# Reshaping an antibody against an acyl carrier protein

The target is an acyl carrier protein from Enterocloster: MRDNVFEKVADILRDVLDAPELPVTEDMTMEDVEDWDSVAQMTIMSALESEFKIELSLDKIVAMTSVRSIVDAVMNMKE

The starting binder is an antibody Fv: VH: QVQLVQSGAEVKKPGESVKVSCKASGYTFEFHEIHWVRQAPGQGLEWMGWILLLVDLTQYNEKFKGRVTITADKSTSTAYMELSSLRSEDTAVYYCARMRKSRAYWGQGTTVTVSS VL: DIQMTQSPSSLSASVGDRVTITCKASQNIGNNLAWYQQKPGKAPKLLISSASTLQSGVPSRFSGSGSGTDFTLTISSLQPEDFATYFCQQLLLLPTTFGQGTKVEIK

Computed backbone of the complex, before any changes:
Amino acid sequence: MRDNVFEKVADILRDVLDAPELPVTEDMTMEDVEDWDSVAQMTIMSALESEFKIELSLDKIVAMTSVRSIVDAVMNMKE
Amino acid sequence: QVQLVQSGAEVKKPGESVKVSCKASGYTFEFHEIHWVRQAPGQGLEWMGWILLLVDLTQYNEKFKGRVTITADKSTSTAYMELSSLRSEDTAVYYCARMRKSRAYWGQGTTVTVSS
Amino acid sequence: DIQMTQSPSSLSASVGDRVTITCKASQNIGNNLAWYQQKPGKAPKLLISSASTLQSGVPSRFSGSGSGTDFTLTISSLQPEDFATYFCQQLLLLPTTFGQGTKVEIK
């Protein structure tokens, strides 16, 4: 279910960004969180691949700049 | 509680190598970078390099030009820094740290003394 | 590499004094600056991030200001426990670099 994917994505973000109380919303982007830079993004993408057992292509990664786009990409790959 | 606990003091001779360990606890080890920073007696702090564990990426300060190697063991939540071809000017306290823009956590430091 | 230059190298002040320490970057670093406190034999302690954001548990007498190339750490009323060396750090580019430090001594 989408809600379960959202919560797992949110937990990864909180952990990688060292922000356990981050109020994650689907509209949240890299620009909204100071520690969510390109280095953190690399770790987030690898954590998503491991958590959901998926392989993210470069064109998908470039488009995954918001929580919504991340959740959408994961949902589409789980089939 | 995030903790970084380093290995004990070392005394080395010029030309030898030293390997300092940094055991992490209180967080998901592979989700966070580990930096290594040193401080010679009476001197400032000098960045040596870092490791991003999940992406298997290391970067080093060019000043050390191939003398430093940073590795990590996920199964023991331990990072390592090895400095080879030691010189007397490598005498310093060596720190491991998690450093982000908004937060930092430091190990207690490891004194390495290089003397003939 | 981005060079960080602190002023002064050391200072002596009395309890209750206002202390200012400056840090100058060799190029524009925006707000990518941290201030650390280090006491003898101890690891550095992060006081201020992003030039002006006070860390949790750090007394409100500490404040940071500036952006771009010129930054200031202020201790509004120096306390005996503030005897330490203070460092700035730029976090814009690797290698991350530190100022040479400012030793604050109680007169």

The site combines a helical surface with acidic loop residues. The target's helices supply Ile12, Asp15, Val16, Leu17, Val39, Met42, Thr43, Ser46 and Ala47, and its loops supply Asp18, Glu34 and Asp35. At the start, CDR-H1 lies over target Asp15 and Val16, CDR-H2 follows the helix from Val39 to Ala47, CDR-H3 faces the acidic loops, and CDR-L2 reaches Glu34.

Every structure here is a model, and every effect on binding comes from calculation rather than experiment. Residues are numbered sequentially along each chain, not by an antibody numbering scheme.

## Round 1: heavy-chain Leu52Ile

What happens when a CDR-H2 leucine gives way to its isomer, in heavy-chain Leu52Ile?

Result: The substitution is predicted to strengthen binding and is carried forward. Both side chains rest against target Val39. Heavy-chain Glu33 now meets that valine too, while heavy-chain His32 loses its hydrogen bond to the side chain of target Asp15. Isoleucine branches closer to the backbone, which may let its neighbors fit more snugly around the valine.

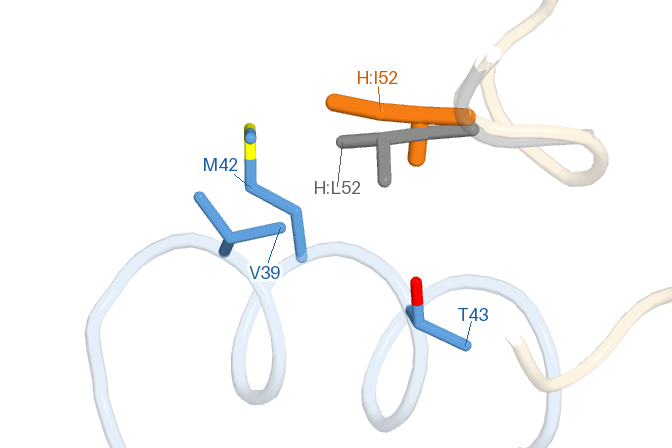
Heavy-chain Leu52Ile, with the old side chain in gray, the new one in orange, and target Val39, Met42 and Thr43 in blue. In every panel, a dashed line is a polar contact in that particular model; the text goes by what most predictions agree on, which may be fewer bonds.

## Round 2: heavy-chain Arg98Lys

How does heavy-chain Arg98Lys, which trades one positive residue for another in CDR-H3, compare with the best design so far?

Result: It brings a large predicted loss, so arginine stays. Lysine keeps the salt bridge to target Asp18, but heavy-chain Tyr105 loses its hydrogen bond to the same aspartate. Arginine's broad, flat guanidinium group may organize this cluster in a way that charge alone cannot.

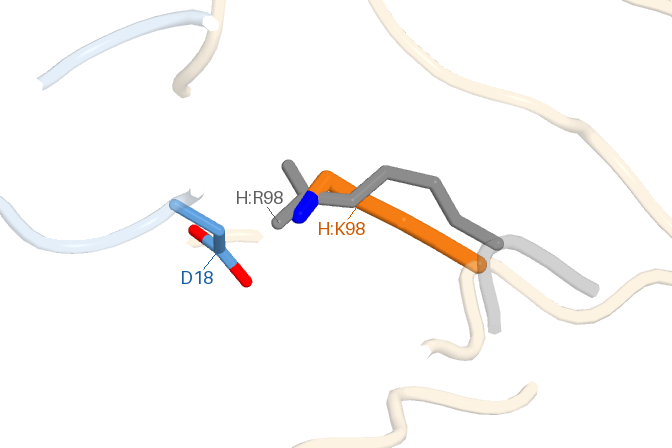
Heavy-chain Arg98Lys beside target Asp18.

## Round 3: heavy-chain Arg98Trp and Tyr105Trp

What do tryptophans do in CDR-H3, introduced as heavy-chain Arg98Trp and Tyr105Trp?

Result: The pair is computed to be highly unfavorable and is dropped. The original residues give target Asp18 a salt bridge and a hydrogen bond. The variant cannot be placed reliably on the target, so its contacts are unknown. Lost charge and added bulk are both plausible causes.

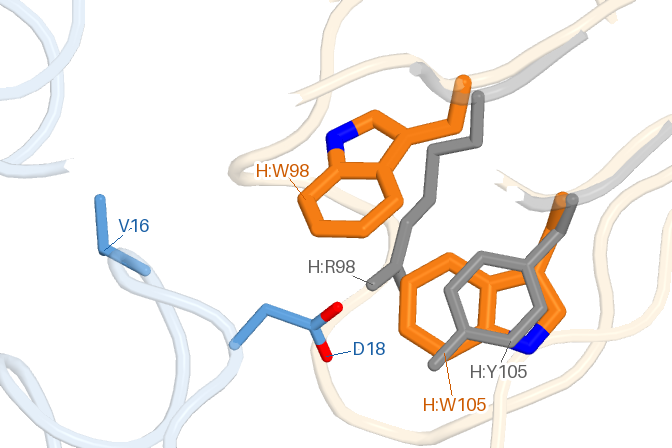
Heavy-chain Arg98Trp and Tyr105Trp, laid onto the earlier design's pose, with target Val16 and Asp18.

## Round 4: heavy-chain Phe31Pro

Suppose CDR-H1 takes a proline, through heavy-chain Phe31Pro. What follows?

Result: This is predicted to weaken binding greatly, and phenylalanine is retained. Its ring lies against target Asp15, Val16 and Ala47, whereas the proline variant has no trustworthy modelled arrangement. Proline offers less surface and restricts the backbone, and either could unsettle the loop.

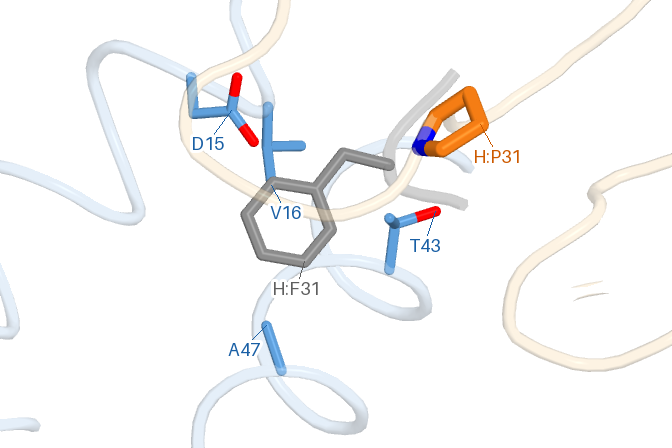
Heavy-chain Phe31Pro with target Asp15, Val16, Thr43 and Ala47.

## Round 5: heavy-chain His32Val and Arg103Ile

How does the design respond to branched hydrophobic residues, with heavy-chain His32Val in CDR-H1 and Arg103Ile in CDR-H3?

Result: Together they are predicted to be very harmful, and neither is kept. The histidine hydrogen-bonds to the backbone of target Asp15 and touches Val16 and Asp18. The arginine holds target Asp18 by a salt bridge and a hydrogen bond to its backbone. The variant's placement is uncertain, but neither new side chain can make such polar bonds, which may account for the loss.

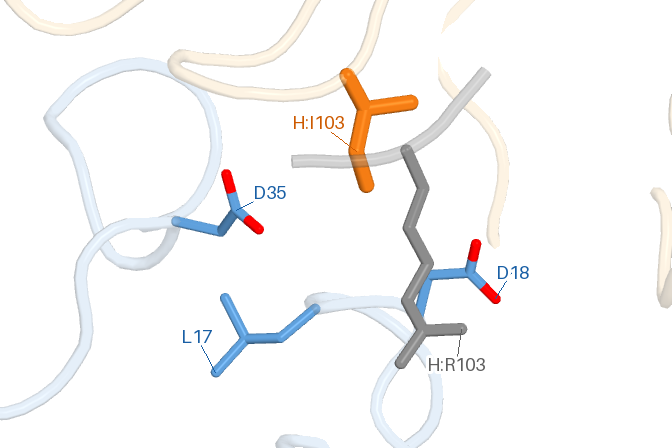
Heavy-chain Arg103Ile with target Leu17, Asp18 and Asp35.

## Round 6: heavy-chain Lys101His and light-chain Ser50Tyr

What if both chains change, with heavy-chain Lys101His in CDR-H3 and light-chain Ser50Tyr in CDR-L2?

Result: A large predicted loss leaves the best design so far unchanged. The lysine's packing and salt bridge with target Glu34 disappear, and histidine only grazes target Asp35. Where serine hydrogen-bonds to target Glu34, tyrosine lies against that residue and bonds to its backbone and to target Asp35. Heavy-chain Tyr105 also loses its bond to target Asp18. The new contacts apparently fail to repay the old, though neither substitution can be blamed alone.

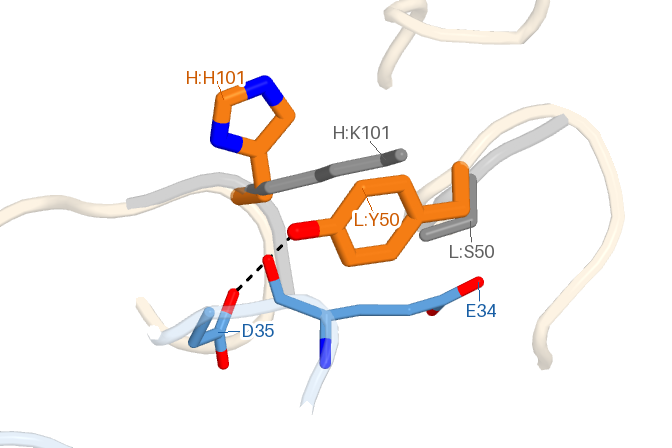
Heavy-chain Lys101His and light-chain Ser50Tyr with target Glu34 and Asp35.

## Round 7: heavy-chain Phe31Val

How does a compact hydrophobic side chain fare in CDR-H1, as heavy-chain Phe31Val?

Result: Valine is computed to be strongly unfavorable and is set aside. It still touches target Asp15 and Val16 but no longer reaches Ala47. Farther away, heavy-chain Glu33 and Ile52 lose contact with target Val39, and heavy-chain Lys101 loses its salt bridge to target Glu34. Taken with the proline result, this suggests that an aromatic ring here helps seat the whole interface.

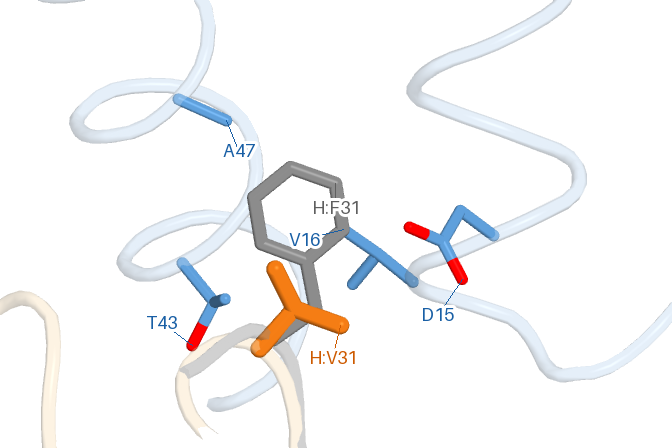
Heavy-chain Phe31Val with target Asp15, Val16, Thr43 and Ala47.

## Round 8: heavy-chain Ile52Tyr

What comes of adding a ring and a hydroxyl to CDR-H2 with heavy-chain Ile52Tyr?

Result: The change is predicted to weaken binding sharply, so isoleucine remains. Tyrosine keeps the contact with target Val39 and adds a hydrogen bond to Thr43. However, heavy-chain Glu33 and Trp50 come away from that valine, and the backbone of heavy-chain Leu54 loses its hydrogen bond to target Ser46. The ring probably crowds a space that suits leucine or isoleucine.

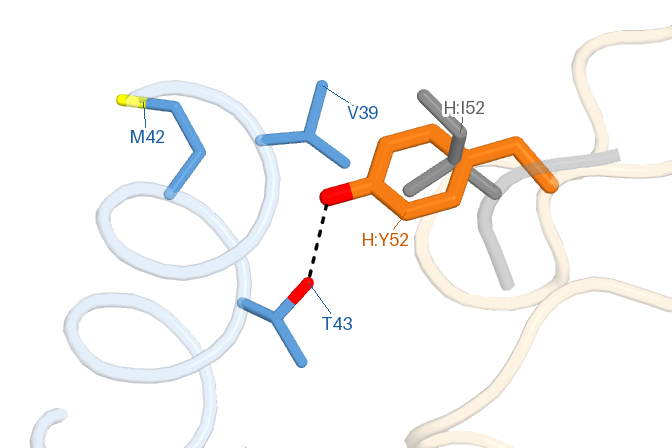
Heavy-chain Ile52Tyr with target Val39, Met42 and Thr43.

## Round 9: heavy-chain Arg100Gln

Heavy-chain Arg100Gln puts a neutral, polar residue in CDR-H3. What is the effect?

Result: It is predicted to be very harmful and is not adopted. Arginine hydrogen-bonds to the backbone of target Val16, while the glutamine variant yields no dependable picture of the complex. Glutamine can also donate hydrogen bonds, so the missing ingredient may be reach, or positive charge near an acidic surface.

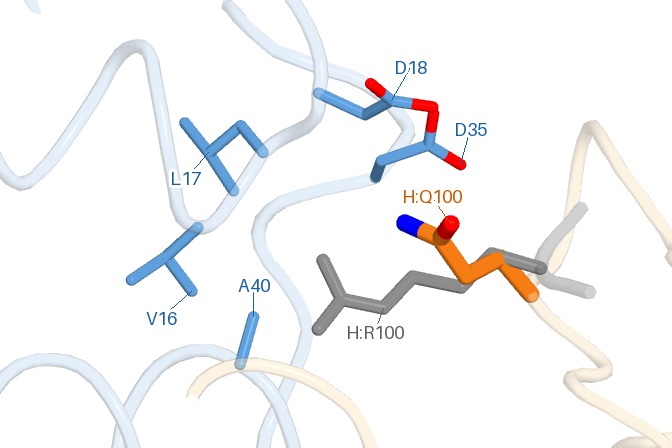
Heavy-chain Arg100Gln with target Val16, Leu17, Asp18, Asp35 and Ala40.

## Round 10: light-chain Ser50Asp

What does a carboxylate do in CDR-L2, introduced by light-chain Ser50Asp?

Result: This is a predicted loss, and serine stays. Its hydrogen bond to target Glu34 is replaced by a close approach of like charges. Heavy-chain Lys101 also loses its packing and salt bridge with that glutamate. Repulsion is the likely cause.

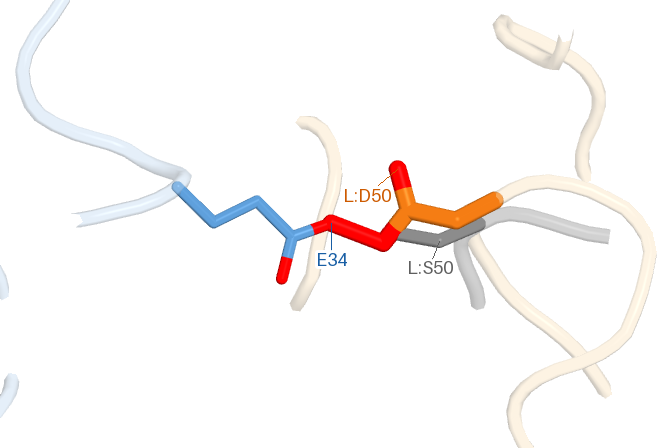
Light-chain Ser50Asp beside target Glu34.

## Round 11: heavy-chain Leu54Phe and Ser102Arg

How do larger side chains perform, with heavy-chain Leu54Phe in CDR-H2 and Ser102Arg in CDR-H3?

Result: The pair is predicted to be roughly neutral and is not carried forward. Like leucine, phenylalanine covers target Thr43, Ser46 and Ala47. It also reaches target Ser50, but the backbone hydrogen bond to target Ser46 goes. Arginine lies along target Glu34 and Asp35, exchanging serine's hydrogen bonds to the latter for a salt bridge. Heavy-chain Tyr105 loses its bond to target Asp18. Gains and losses seem to cancel.

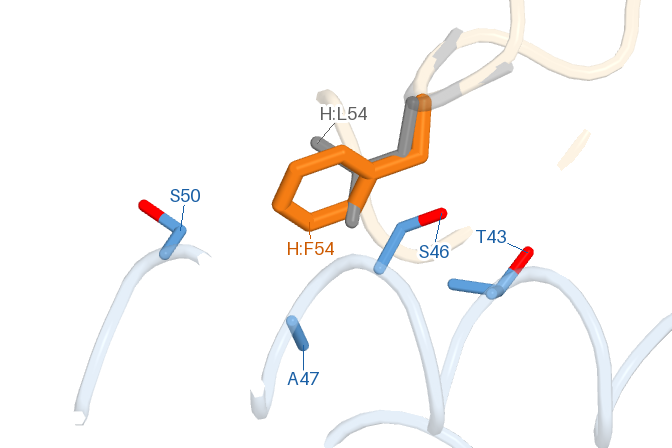
Heavy-chain Leu54Phe with target Thr43, Ser46, Ala47 and Ser50.

## Round 12: light-chain Ser50Gly

What happens when light-chain Ser50Gly removes this CDR-L2 side chain altogether?

Result: Glycine is predicted to be harmless but no real improvement, so the best design so far keeps serine. The hydrogen bond to target Glu34 gives way to a glancing contact, and heavy-chain Lys101 loses its salt bridge there. Those bonds thus appear dispensable, which supports repulsion as the trouble with aspartate.

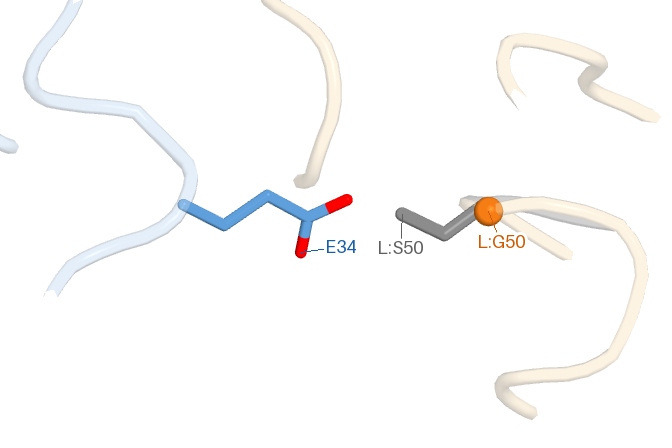
Light-chain Ser50Gly beside target Glu34.

## Round 13: heavy-chain Phe31Tyr and Ser102Thr

Heavy-chain Phe31Tyr adds a hydroxyl in CDR-H1, and heavy-chain Ser102Thr adds a methyl group in CDR-H3. How does the combination fare?

Result: It is a predicted gain, and both substitutions are kept. Tyrosine preserves the ring's contacts with target Asp15, Val16 and Ala47. Threonine retains serine's backbone and side-chain hydrogen bonds to target Asp35 and adds packing against Glu34 and Asp35. Extra contact with the existing bonds intact may explain the gain, but neither substitution is tested alone.

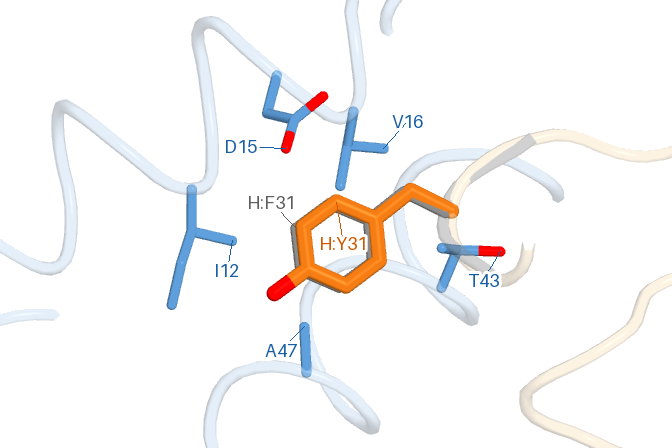
Heavy-chain Phe31Tyr with target Ile12, Asp15, Val16, Thr43 and Ala47.

## Round 14: heavy-chain Glu30Arg and Tyr105Lys

What does more positive charge do against this acidic target, through heavy-chain Glu30Arg in CDR-H1 and Tyr105Lys in CDR-H3?

Result: The combination is computed to be highly unfavorable and is discarded. The glutamate only brushes target Thr43, while the tyrosine hydrogen-bonds to target Asp18. The variant's position on the target is too uncertain for contacts to explain the result. Complementary net charge is apparently not enough.

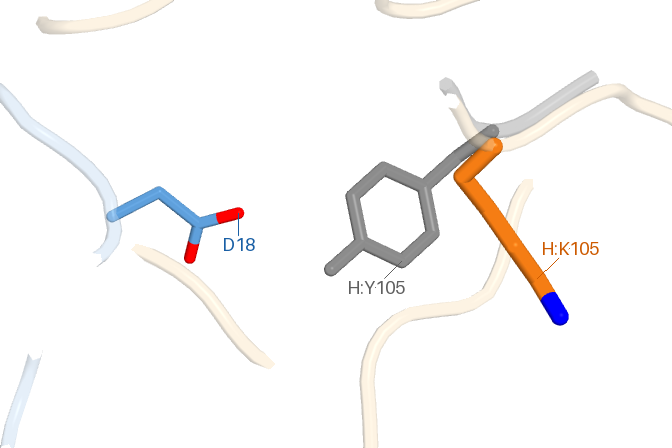
Heavy-chain Tyr105Lys beside target Asp18.

## Round 15: heavy-chain Leu54Ala

What follows from trimming a CDR-H2 side chain to a methyl group, in heavy-chain Leu54Ala?

Result: The substitution is predicted to be helpful and is kept. Alanine gives up leucine's packing against target Ser46 and Ala47, but still touches Thr43 and keeps the backbone hydrogen bond to Ser46. Heavy-chain Tyr31 now reaches target Thr43 as well. The smaller residue may let that ring settle against the helix.

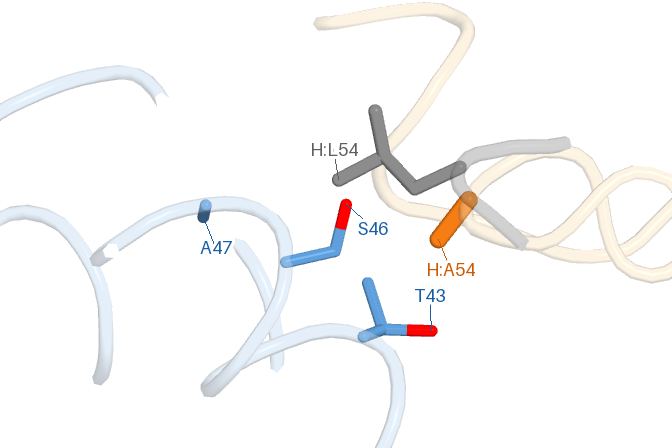
Heavy-chain Leu54Ala with target Thr43, Ser46 and Ala47.

## The resulting design and what the target wants

The best design overall carries heavy-chain Phe31Tyr, Leu52Ile, Leu54Ala and Ser102Thr: VH: QVQLVQSGAEVKKPGESVKVSCKASGYTFEYHEIHWVRQAPGQGLEWMGWIILAVDLTQYNEKFKGRVTITADKSTSTAYMELSSLRSEDTAVYYCARMRKTRAYWGQGTTVTVSS VL: DIQMTQSPSSLSASVGDRVTITCKASQNIGNNLAWYQQKPGKAPKLLISSASTLQSGVPSRFSGSGSGTDFTLTISSLQPEDFATYFCQQLLLLPTTFGQGTKVEIK

It shows a large predicted gain over the start, and its interface is modelled with confidence.

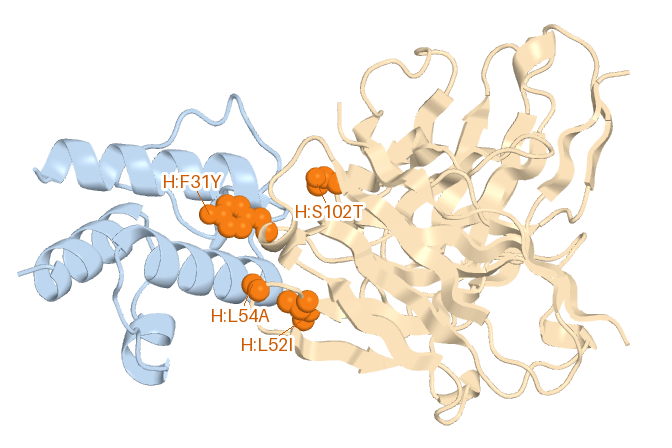
The whole final complex, with the target in pale blue, the binder in pale orange, and side chains that differ from the start as orange spheres.

On the helical surface, the predictions favor an aromatic ring at heavy-chain position 31, spanning target Asp15, Val16, Thr43 and Ala47. They prefer isoleucine at heavy-chain position 52, where it shares target Val39 with heavy-chain Glu33 and Trp50, and a small alanine at heavy-chain position 54.

Around target Asp15 to Asp18, they favor keeping the polar network of heavy-chain His32, Arg98, Arg100, Arg103 and Tyr105, although only Arg98 and Arg100 are tested singly. Target Asp35 is well served by a small hydroxyl residue at heavy-chain position 102, threonine in the best design. Near target Glu34, that design retains heavy-chain Lys101, and light-chain position 50 accepts serine or glycine.

The predictions argue against removing the aromatic ring at heavy-chain position 31, placing a bulky ring at heavy-chain position 52, replacing the CDR-H3 arginines, or setting a negative charge beside target Glu34. They favor modest changes of shape that leave the polar network in place.